Sequence changes in an antibody Fv modelled against a nucleotidyltransferase

The target was a nucleotidyltransferase from unclassified Elusimicrobiota, or possibly one domain of it.

Target sequence: MDRLKIRLEESKKACKTFLDALNVKDPTTLERDGTIQRFEYTFETVWKTVQLYLTEVESLPANSPKGVFRALGESGILSASETIQALAMADDRNRTVHTYIEAVAAQIYSQLKEYSVLLSEIIRRISKKSSKV

Starting Fv, with the heavy (H:) and light (L:) chains each numbered sequentially: VH: EVQLQESGPSLVKPSQTLSLTCSVTGDSVSDGDWSWIRKFPGNKLEYMGYISEFGIASYHPSLKSRISITRDTSKNQYYLQLNSVTTEDTATYYCASNDKFVWGAGTTVTVSS VL: DIVLTQSPATLSVTPGDSVSLSCRASQSVERFLHWYQQKSHESPRLLIKYASKLASGIPSRFSGSGSGTDFTLSINSVETEDFGMYFCQQDDKDPDTFGGGTKLEIK

This is the structural model for those sequences.
């Protein structure tokens, strides 16, 4: 039953490395692309951790990134506006396959600070709810 | 065992910025959430805000326009800055660990001309 | 903001009495309700976390109960060291809020 605790710790590490990459001032295109890759990894780690949380703590199975974020919204862990933001983040995660296009990479990168805050806040909130009992 | 100690001026003039430091020992300020809380004359407590383990601050809405909470992980310290103070900001200020439920000793700050 | 209403404001008792302190939330905070004691010139000390879990080093005469909106701190056989202020705190919804306190004083 410590599986969720391990996944939460992995998610926190992913969030921290993603935030560190965003602290680079005036990134080169290589640094920007690396930050987008950290977004991809962090997004995958976090939504799968949320999926495990929903199954084990809330008994609410969900099978997709948007499914887990909608479930967080319905449970009150995310506000309505935060849920909309999470769904937009999932769309941008899917668009990262097109970051070989400069305009797509720049547009996605411009959102990553807000996404890093959202992902970190999701992990903080479910970690707090998981420590109950 | 975590210990917290507030430091800073005991007297601040109206319209100035109040700046306080919390020095943490026995735990890393990079772990868990770290808060500032104040107690007004008359024993009313107000939660001012926190800085998360991610270095992201969150503030009480009534203070959002004039508060800043930051940290320096190399010094194991975190900080409160409250701009444009008035006499209504006179209080005892505490830093606290959210995860350990431990408070510092508190520092009394008087805002007066 | 979630308003926490503590009652009574002051409770005067003789050592050996058993007492209950109330904290009522304006909306449900589940079990994310904590109790603190603060004696004169000291920082707050955690007594009870998550409504009912006794904090480390706190005597077993202290207990907590409740969930949702209605919470109780009980002290069985008050001792002279127990006089002081008692606060409840919720951390379920941002911002965290505190009750107005109950003063436990000698009769």
């Amino acid at each position: 039953m410590d599986r969720l605790k391990i996944r939460l710790e992995e998610s926190k590490k992913a969030c921290k490395t993603f935030l560190d990459a965003l602290n680079v001032k005036d990134p080169t295109t290589l640094e920007r692309d690396g930050t987008i890759q950290r977004f991809e990894y962090t997004f995958e780690t976090v939504w799968k951790t949320v999926q495990l949380y929903l199954t084990e703590v809330e008994s609410l199975p969900a099978n997709s990134p948007k499914g887990v974020f909608r479930a967080l919204g319905e449970s009150g862990i995310l506000s309505a506006s935060e849920t909309i933001q999470a769904l937009a983040m999932a769309d941008d995660r899917n668009r990262t396959v097109h970051t070989y296009i400069e305009a797509v990479a720049a547009q996605i990168y411009s959102q990553l600070k807000e996404y890093s805050v959202l992902l970190s806040e999701i992990i903080r909130r479910i970690s707090k709810k998981s420590s109950k009992v | 065992e975590v210990q917290l100690q507030e430091s800073g001026p005991s007297l601040v003039k109206p319209s100035q910025t109040l700046s306080l430091t919390c020095s943490v020992t026995g735990d890393s300020v990079s772990d868990g959430d770290w808060s500032w809380i104040r107690k007004f004359p008359g024993n009313k407590l107000e939660y001012m805000g926190y800085i998360s383990e991610f270095g992201i601050a969150s503030y009480h809405p009534s203070l959002k326009s004039r508060i800043s909470i930051t940290r320096d992980t190399s010094k194991n310290q975190y900080y409160l800055q409250l701009n444009s103070v008035t006499t209504e900001d006179t209080a005892t200020y505490y830093c606290a660990s959210n995860d350990k439920f431990v408070w510092g000793a508190g520092t009394t700050v008087t805002v007066s001309s | 903001d979630i308003v926490l209403t503590q009652s009574p404001a002051t409770l005067s008792v003789t050592p050996g009495d058993s007492v209950s302190l109330s904290c009522r939330a304006s909306q449900s905070v589940e079990r994310f309700l904590h109790w603190y004691q603060q004696k004169s010139h000291e920082s707050p000390r955690l007594l009870i976390k998550y409504a009912s879990k006794l904090a480390s080093g706190i005597p077993s005469r202290f207990s907590g109960s409740g969930s949702g909106t209605d919470f109780t701190l009980s002290i069985n056989s008050v001792e002279t060291e127990d006089f002081g202020m008692y606060f409840c705190q919720q951390d379920d919804k941002d911002p965290d809020t505190f009750g107005g306190g109950t003063k436990l004083e000698i009769k």

All structures and binding effects described here were computed, and experiments would be needed to confirm them.

Trial 1 introduced H:E53R, H:F54E and L:F32L into the starting design, the initial parent. H:E53 had formed salt bridges with K12 and K16 (target residues carry no prefix). H:F54 had rested against K12, C15, K16, L19 and S120, and L:F32 against K129 and K132. The combination was predicted to be severely damaging and was discarded. The variant could not be placed reliably on the target. Arginine beside the lysines and a carboxylate on a partly nonpolar surface were both plausible liabilities.

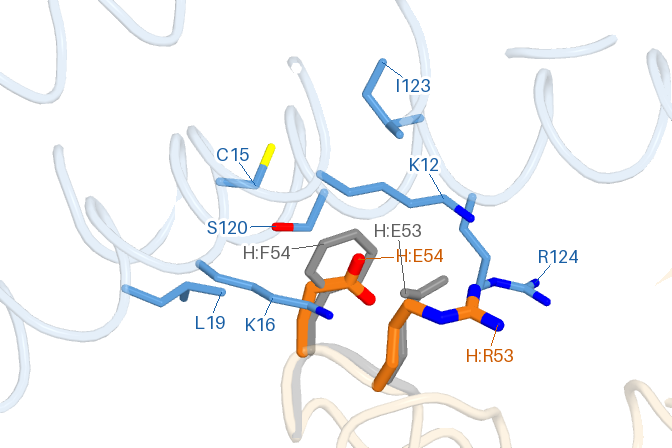
H:F54E and H:E53R are overlaid on the parent's pose near K12, K16 and L19, with old side chains gray, new ones orange and target residues blue. Throughout, dashed lines are the polar contacts of just the one model drawn; some don't hold up in repeat predictions, and the text doesn't count them.

Trial 2 made the single change H:S52T in CDR-H2, where the serine had only grazed R124. It was expected to reduce affinity, and the parent was kept. Threonine also made only marginal contact, while L:K53 lost its packing and backbone hydrogen bond with V133. The local contacts did not explain this distant loss.

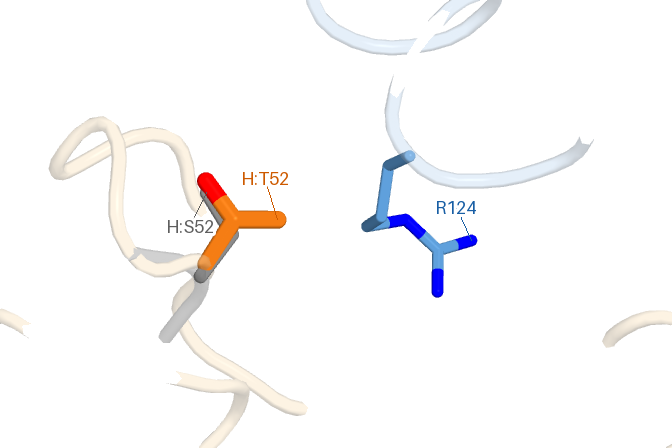
H:S52T is shown beside R124.

Trial 3 combined H:V29I, H:S52N and H:E53L. H:V29 had no persistent target contact, H:S52 lay at the edge of R124, and H:E53 paired with K12 and K16. The modelled interface deteriorated sharply, and the changes were dropped. No dependable binding geometry emerged. Leucine cannot form salt bridges, which offered a likely reason, although its effect was not isolated.

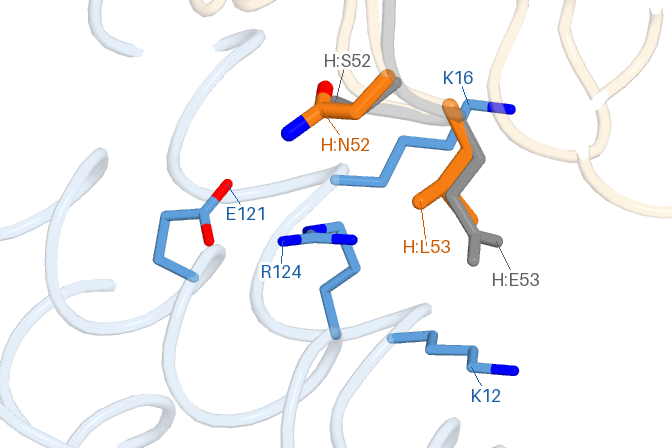
H:E53L and H:S52N are shown with K12, K16, E121 and R124.

Trial 4 paired H:D33Q with H:F54I. H:D33 in CDR-H1 had formed a salt bridge with R124, and H:F54 had covered the helical surface around C15 and L19. The pair was predicted to weaken binding greatly and was not retained. The complex was too uncertain for contacts to be assigned. Neutralizing the aspartate, exchanging a flat ring for a branched side chain, or both could have been responsible.

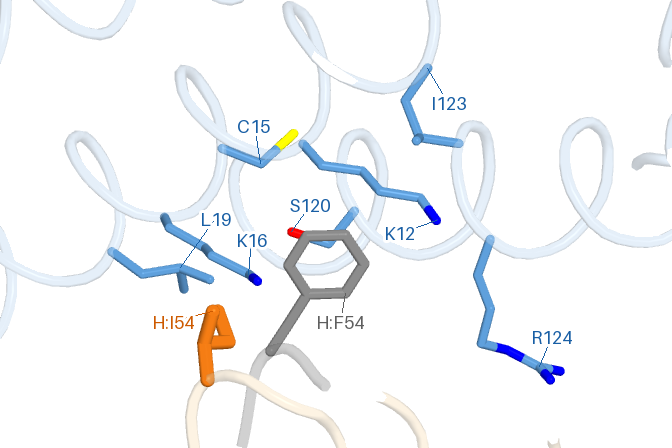
H:F54I is overlaid on the parent's pose among K12, C15, K16, L19 and S120.

Trial 5 tested H:F54M, L:F32K and L:D92Q. H:F54 had occupied the C15 and L19 patch, L:F32 had lain against K129 and K132, and L:D92 had paired with K129. These changes were expected to reduce affinity substantially, so the parent stood. The model gave no trustworthy arrangement. Adding a positive charge and removing a negative one near the target's lysines was probably unfavorable, as the loss of either ring may have been.

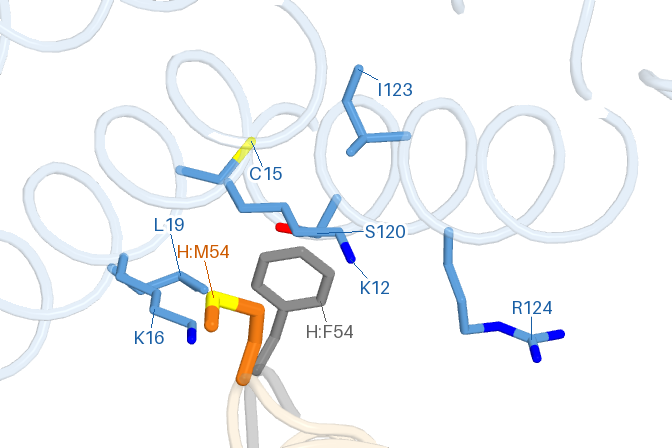
H:F54M is superimposed on the parent's pose near C15, K16, L19 and S120.

Trial 6 made H:D33L and L:F32V, replacing an acidic partner of R124 and the ring beside K129 and K132. The result was predicted to be highly damaging and was set aside. The Fv had no well-defined placement. Leucine could not offset the arginine's charge, and valine may have been too short to reach along the lysines.

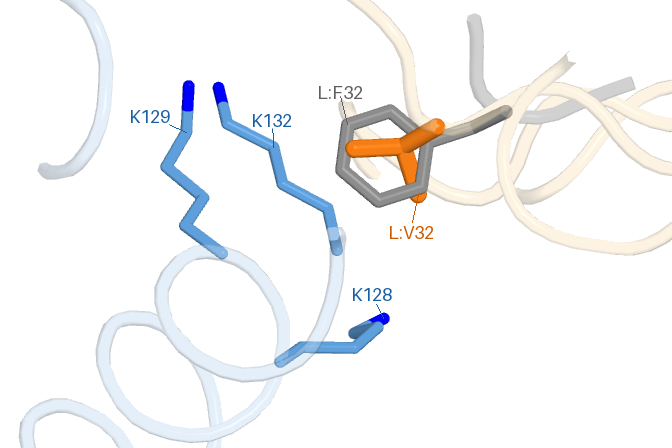
L:F32V is shown with K128, K129 and K132.

Trial 7 comprised H:E53D, H:F54I and L:Y50L. The heavy-chain residues had engaged the region around K12 and K16, whereas L:Y50 in CDR-L2 had merely brushed S131. Binding was predicted to weaken markedly, and the parent was unchanged. The new contacts could not be established. H:F54I had now appeared in two poor variants, but never alone, and the shorter reach of aspartate might also have mattered.

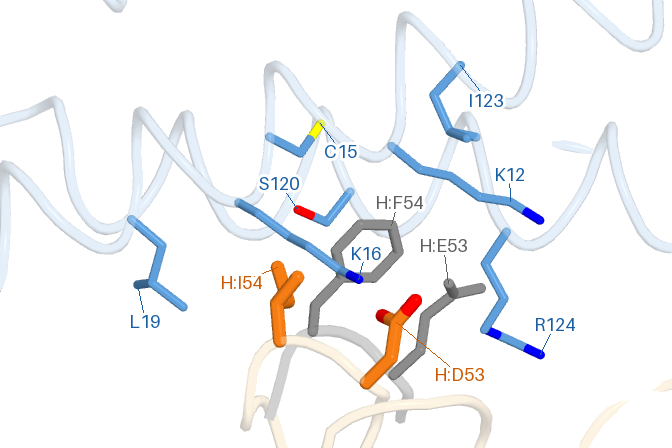
H:F54I and H:E53D are shown near K12, C15, K16 and L19.

Trial 8 altered CDR-H2 with H:Y50P, H:F54Y and H:I56V. H:Y50 had leaned on and hydrogen-bonded to R124, H:F54 had covered C15 and L19, and H:I56 had touched L19 and V117. The modelled interface deteriorated severely, and the set was rejected. No reliable complex was obtained. Proline may have distorted the backbone leading into the loop, so the two conservative changes could not be judged individually.

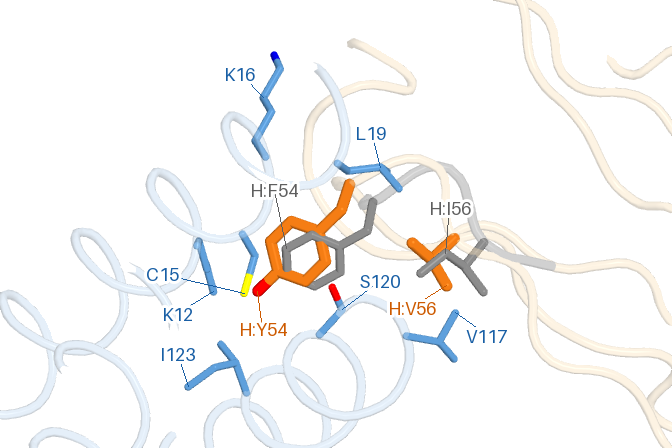
H:F54Y and H:I56V are shown with C15, L19, V117 and S120.

Trial 9 brought together H:S52T, H:S58H and L:D96Y. H:S52 had grazed R124, and the other two residues had no lasting contact. The combination was predicted to be advantageous and became the parent. H:T52 now packed against R124, H:H58 touched and hydrogen-bonded to E121, and L:Y96 hydrogen-bonded to K128. H:I56 lost contact with L19, and L:D94 lost its salt bridge to R124. Because H:S52T alone had been unfavorable, the gain probably depended on one or both of the larger side chains reaching polar partners.

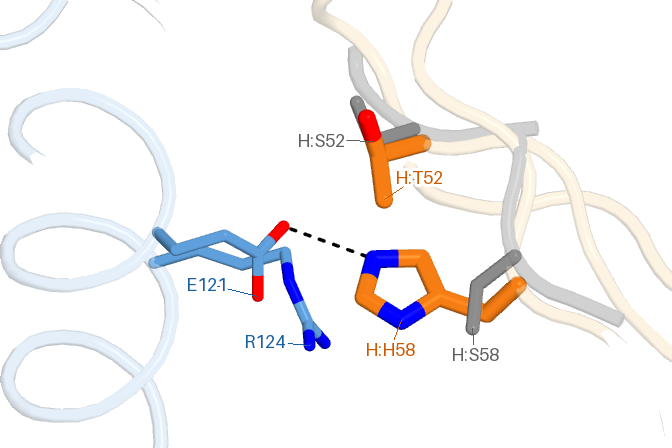
H:S52T and H:S58H are shown beside E121 and R124.

Trial 10 applied H:D33E and L:Y50E to this parent, in which H:D33 paired with R124 and L:Y50 had no stable contact. The changes were expected to enhance affinity, and both were carried forward. H:E33 kept the salt bridge, L:E50 lightly touched S131, and L:K53 gained a hydrogen bond to the K132 backbone. A longer acid may have met R124 more comfortably, or extra negative charge may have suited the lysine-rich end of the target.

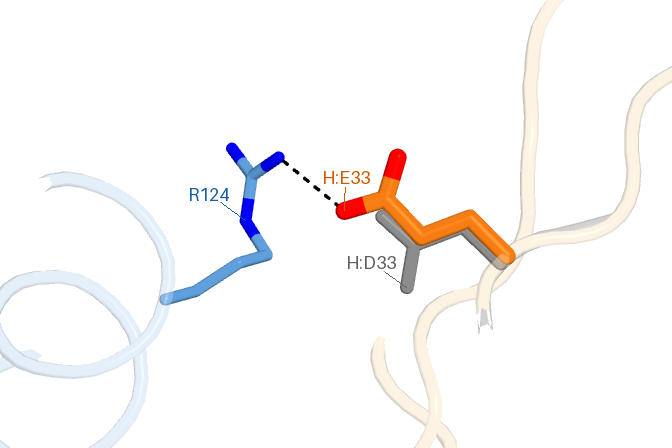
H:D33E is shown next to R124.

Trial 11 introduced L:E30N, L:K93P and L:D94G. L:E30 had formed a salt bridge with K129, L:K93 had sat near that same positive charge, and L:D94 had skimmed R124. The set was predicted to weaken binding considerably and was abandoned. L:P93 rested against R125, but L:N30 and L:G94 made no consistent contact. Losing the acids probably outweighed any relief of repulsion, and adjacent proline and glycine may also have reshaped CDR-L3.

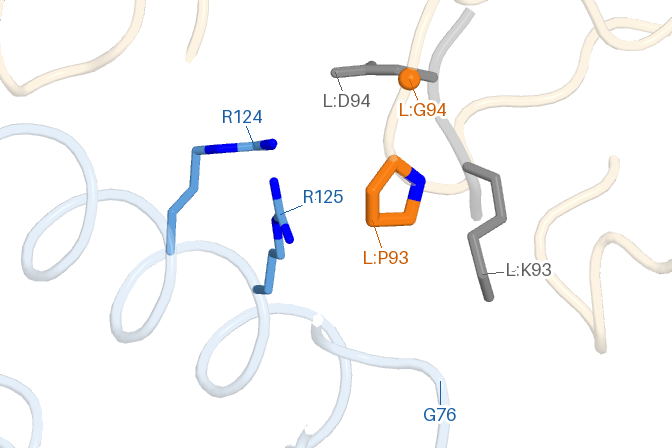
L:K93P and L:D94G are shown with G76, R124 and R125.

Trial 12 combined H:F54Q and L:F32W. In the parent, H:F54 contacted K12, C15, K16, L19 and S120, and L:F32 lay against K128 and K129. The pair was predicted to be strongly damaging and was not adopted. Tryptophan retained both lysine contacts. Glutamine hydrogen-bonded to the backbone of K12 and K16 but no longer reached L19, while H:E53 lost its packing on those lysines and its salt bridge to K16. The disruption therefore seemed to center on CDR-H2.

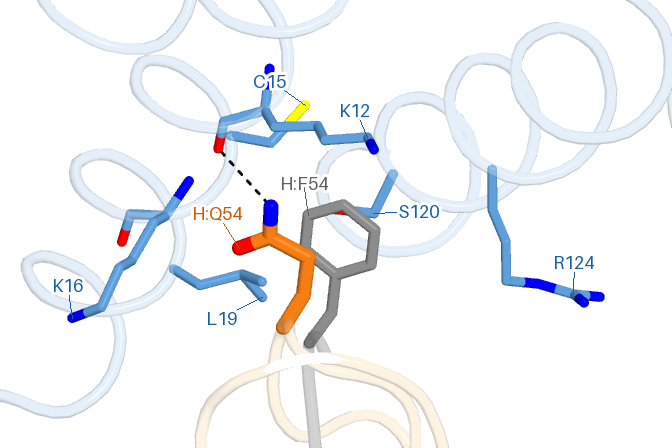
H:F54Q is shown among K12, C15, K16, L19 and S120.

Trial 13 made H:F54Q alone, replacing the ring on the C15 and L19 patch. It was expected to reduce affinity greatly, and phenylalanine was kept. Glutamine hydrogen-bonded to the K12 backbone and packed only against K16. H:E53 again lost its lysine packing, this time with the K12 salt bridge. This change was thus sufficient for a large predicted loss, suggesting that the ring both covered nonpolar surface and helped position its acidic neighbor.

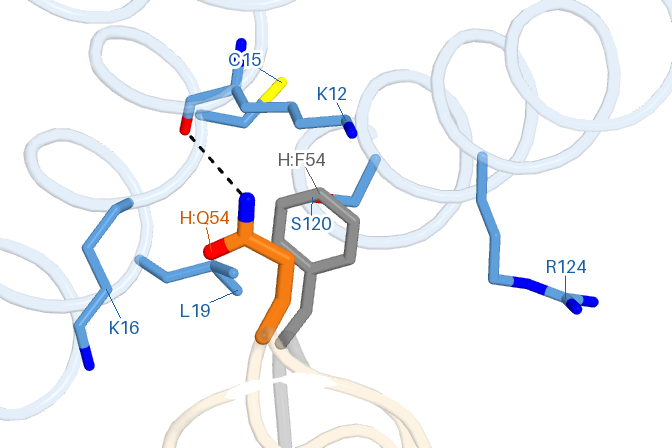
The single change H:F54Q is shown with K12, C15, K16, L19 and S120.

Trial 14 tested H:Y50N, at a tyrosine that had packed against and hydrogen-bonded to R124. The modelled interface improved, and the change was retained. Asparagine scarcely reached R124, but L:D94 regained its salt bridge to that residue. The smaller side chain may have left room for a charge pair worth more than the tyrosine's contacts.

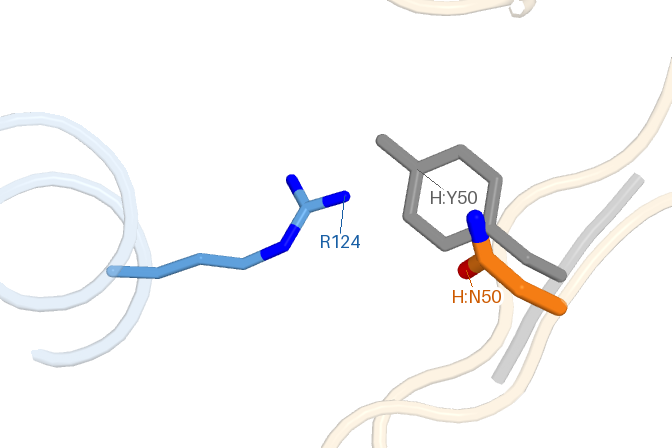
H:Y50N is shown beside R124.

The best design carried H:D33E, H:Y50N, H:S52T, H:S58H, L:Y50E and L:D96Y. Together these changes were predicted to strengthen binding greatly over the start, and the interface was modelled with confidence.

Final Fv: VH: EVQLQESGPSLVKPSQTLSLTCSVTGDSVSDGEWSWIRKFPGNKLEYMGNITEFGIAHYHPSLKSRISITRDTSKNQYYLQLNSVTTEDTATYYCASNDKFVWGAGTTVTVSS VL: DIVLTQSPATLSVTPGDSVSLSCRASQSVERFLHWYQQKSHESPRLLIKEASKLASGIPSRFSGSGSGTDFTLSINSVETEDFGMYFCQQDDKDPYTFGGGTKLEIK

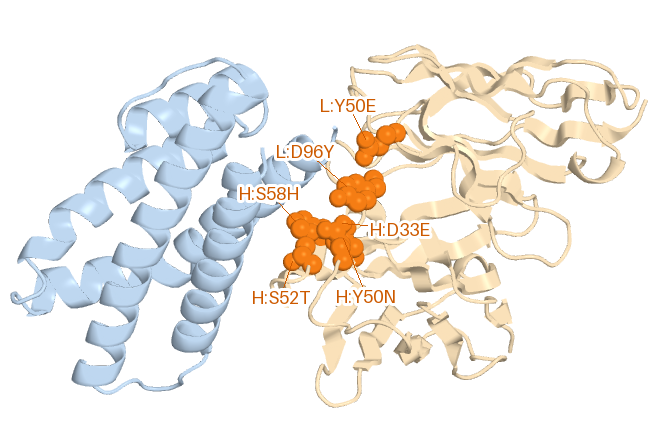
The final complex is shown with the target pale blue, the binder pale orange and the changed side chains as orange spheres.

Overall, the predictions favored acidic side chains facing the target's basic residues: H:E53 at K12 and K16, H:E33 and L:D94 at R124, L:D91 at K128, and L:E30 and L:D92 at K129. They also favored aromatic packing, most clearly by H:F54 on the C15 and L19 patch and, less certainly, by L:F32 along K128 and K129. Around R124, asparagine was preferred to tyrosine at H:50. H:T52, H:H58 and L:Y96 were favored as a group, supplying packing on R124 and hydrogen bonds to E121, R124 and K128. The predictions argued against trading the H:F54 ring for a polar side chain such as glutamine and, on the evidence of combined changes only, against neutralizing or reversing the salt-bridging acids or placing proline in the contact loops.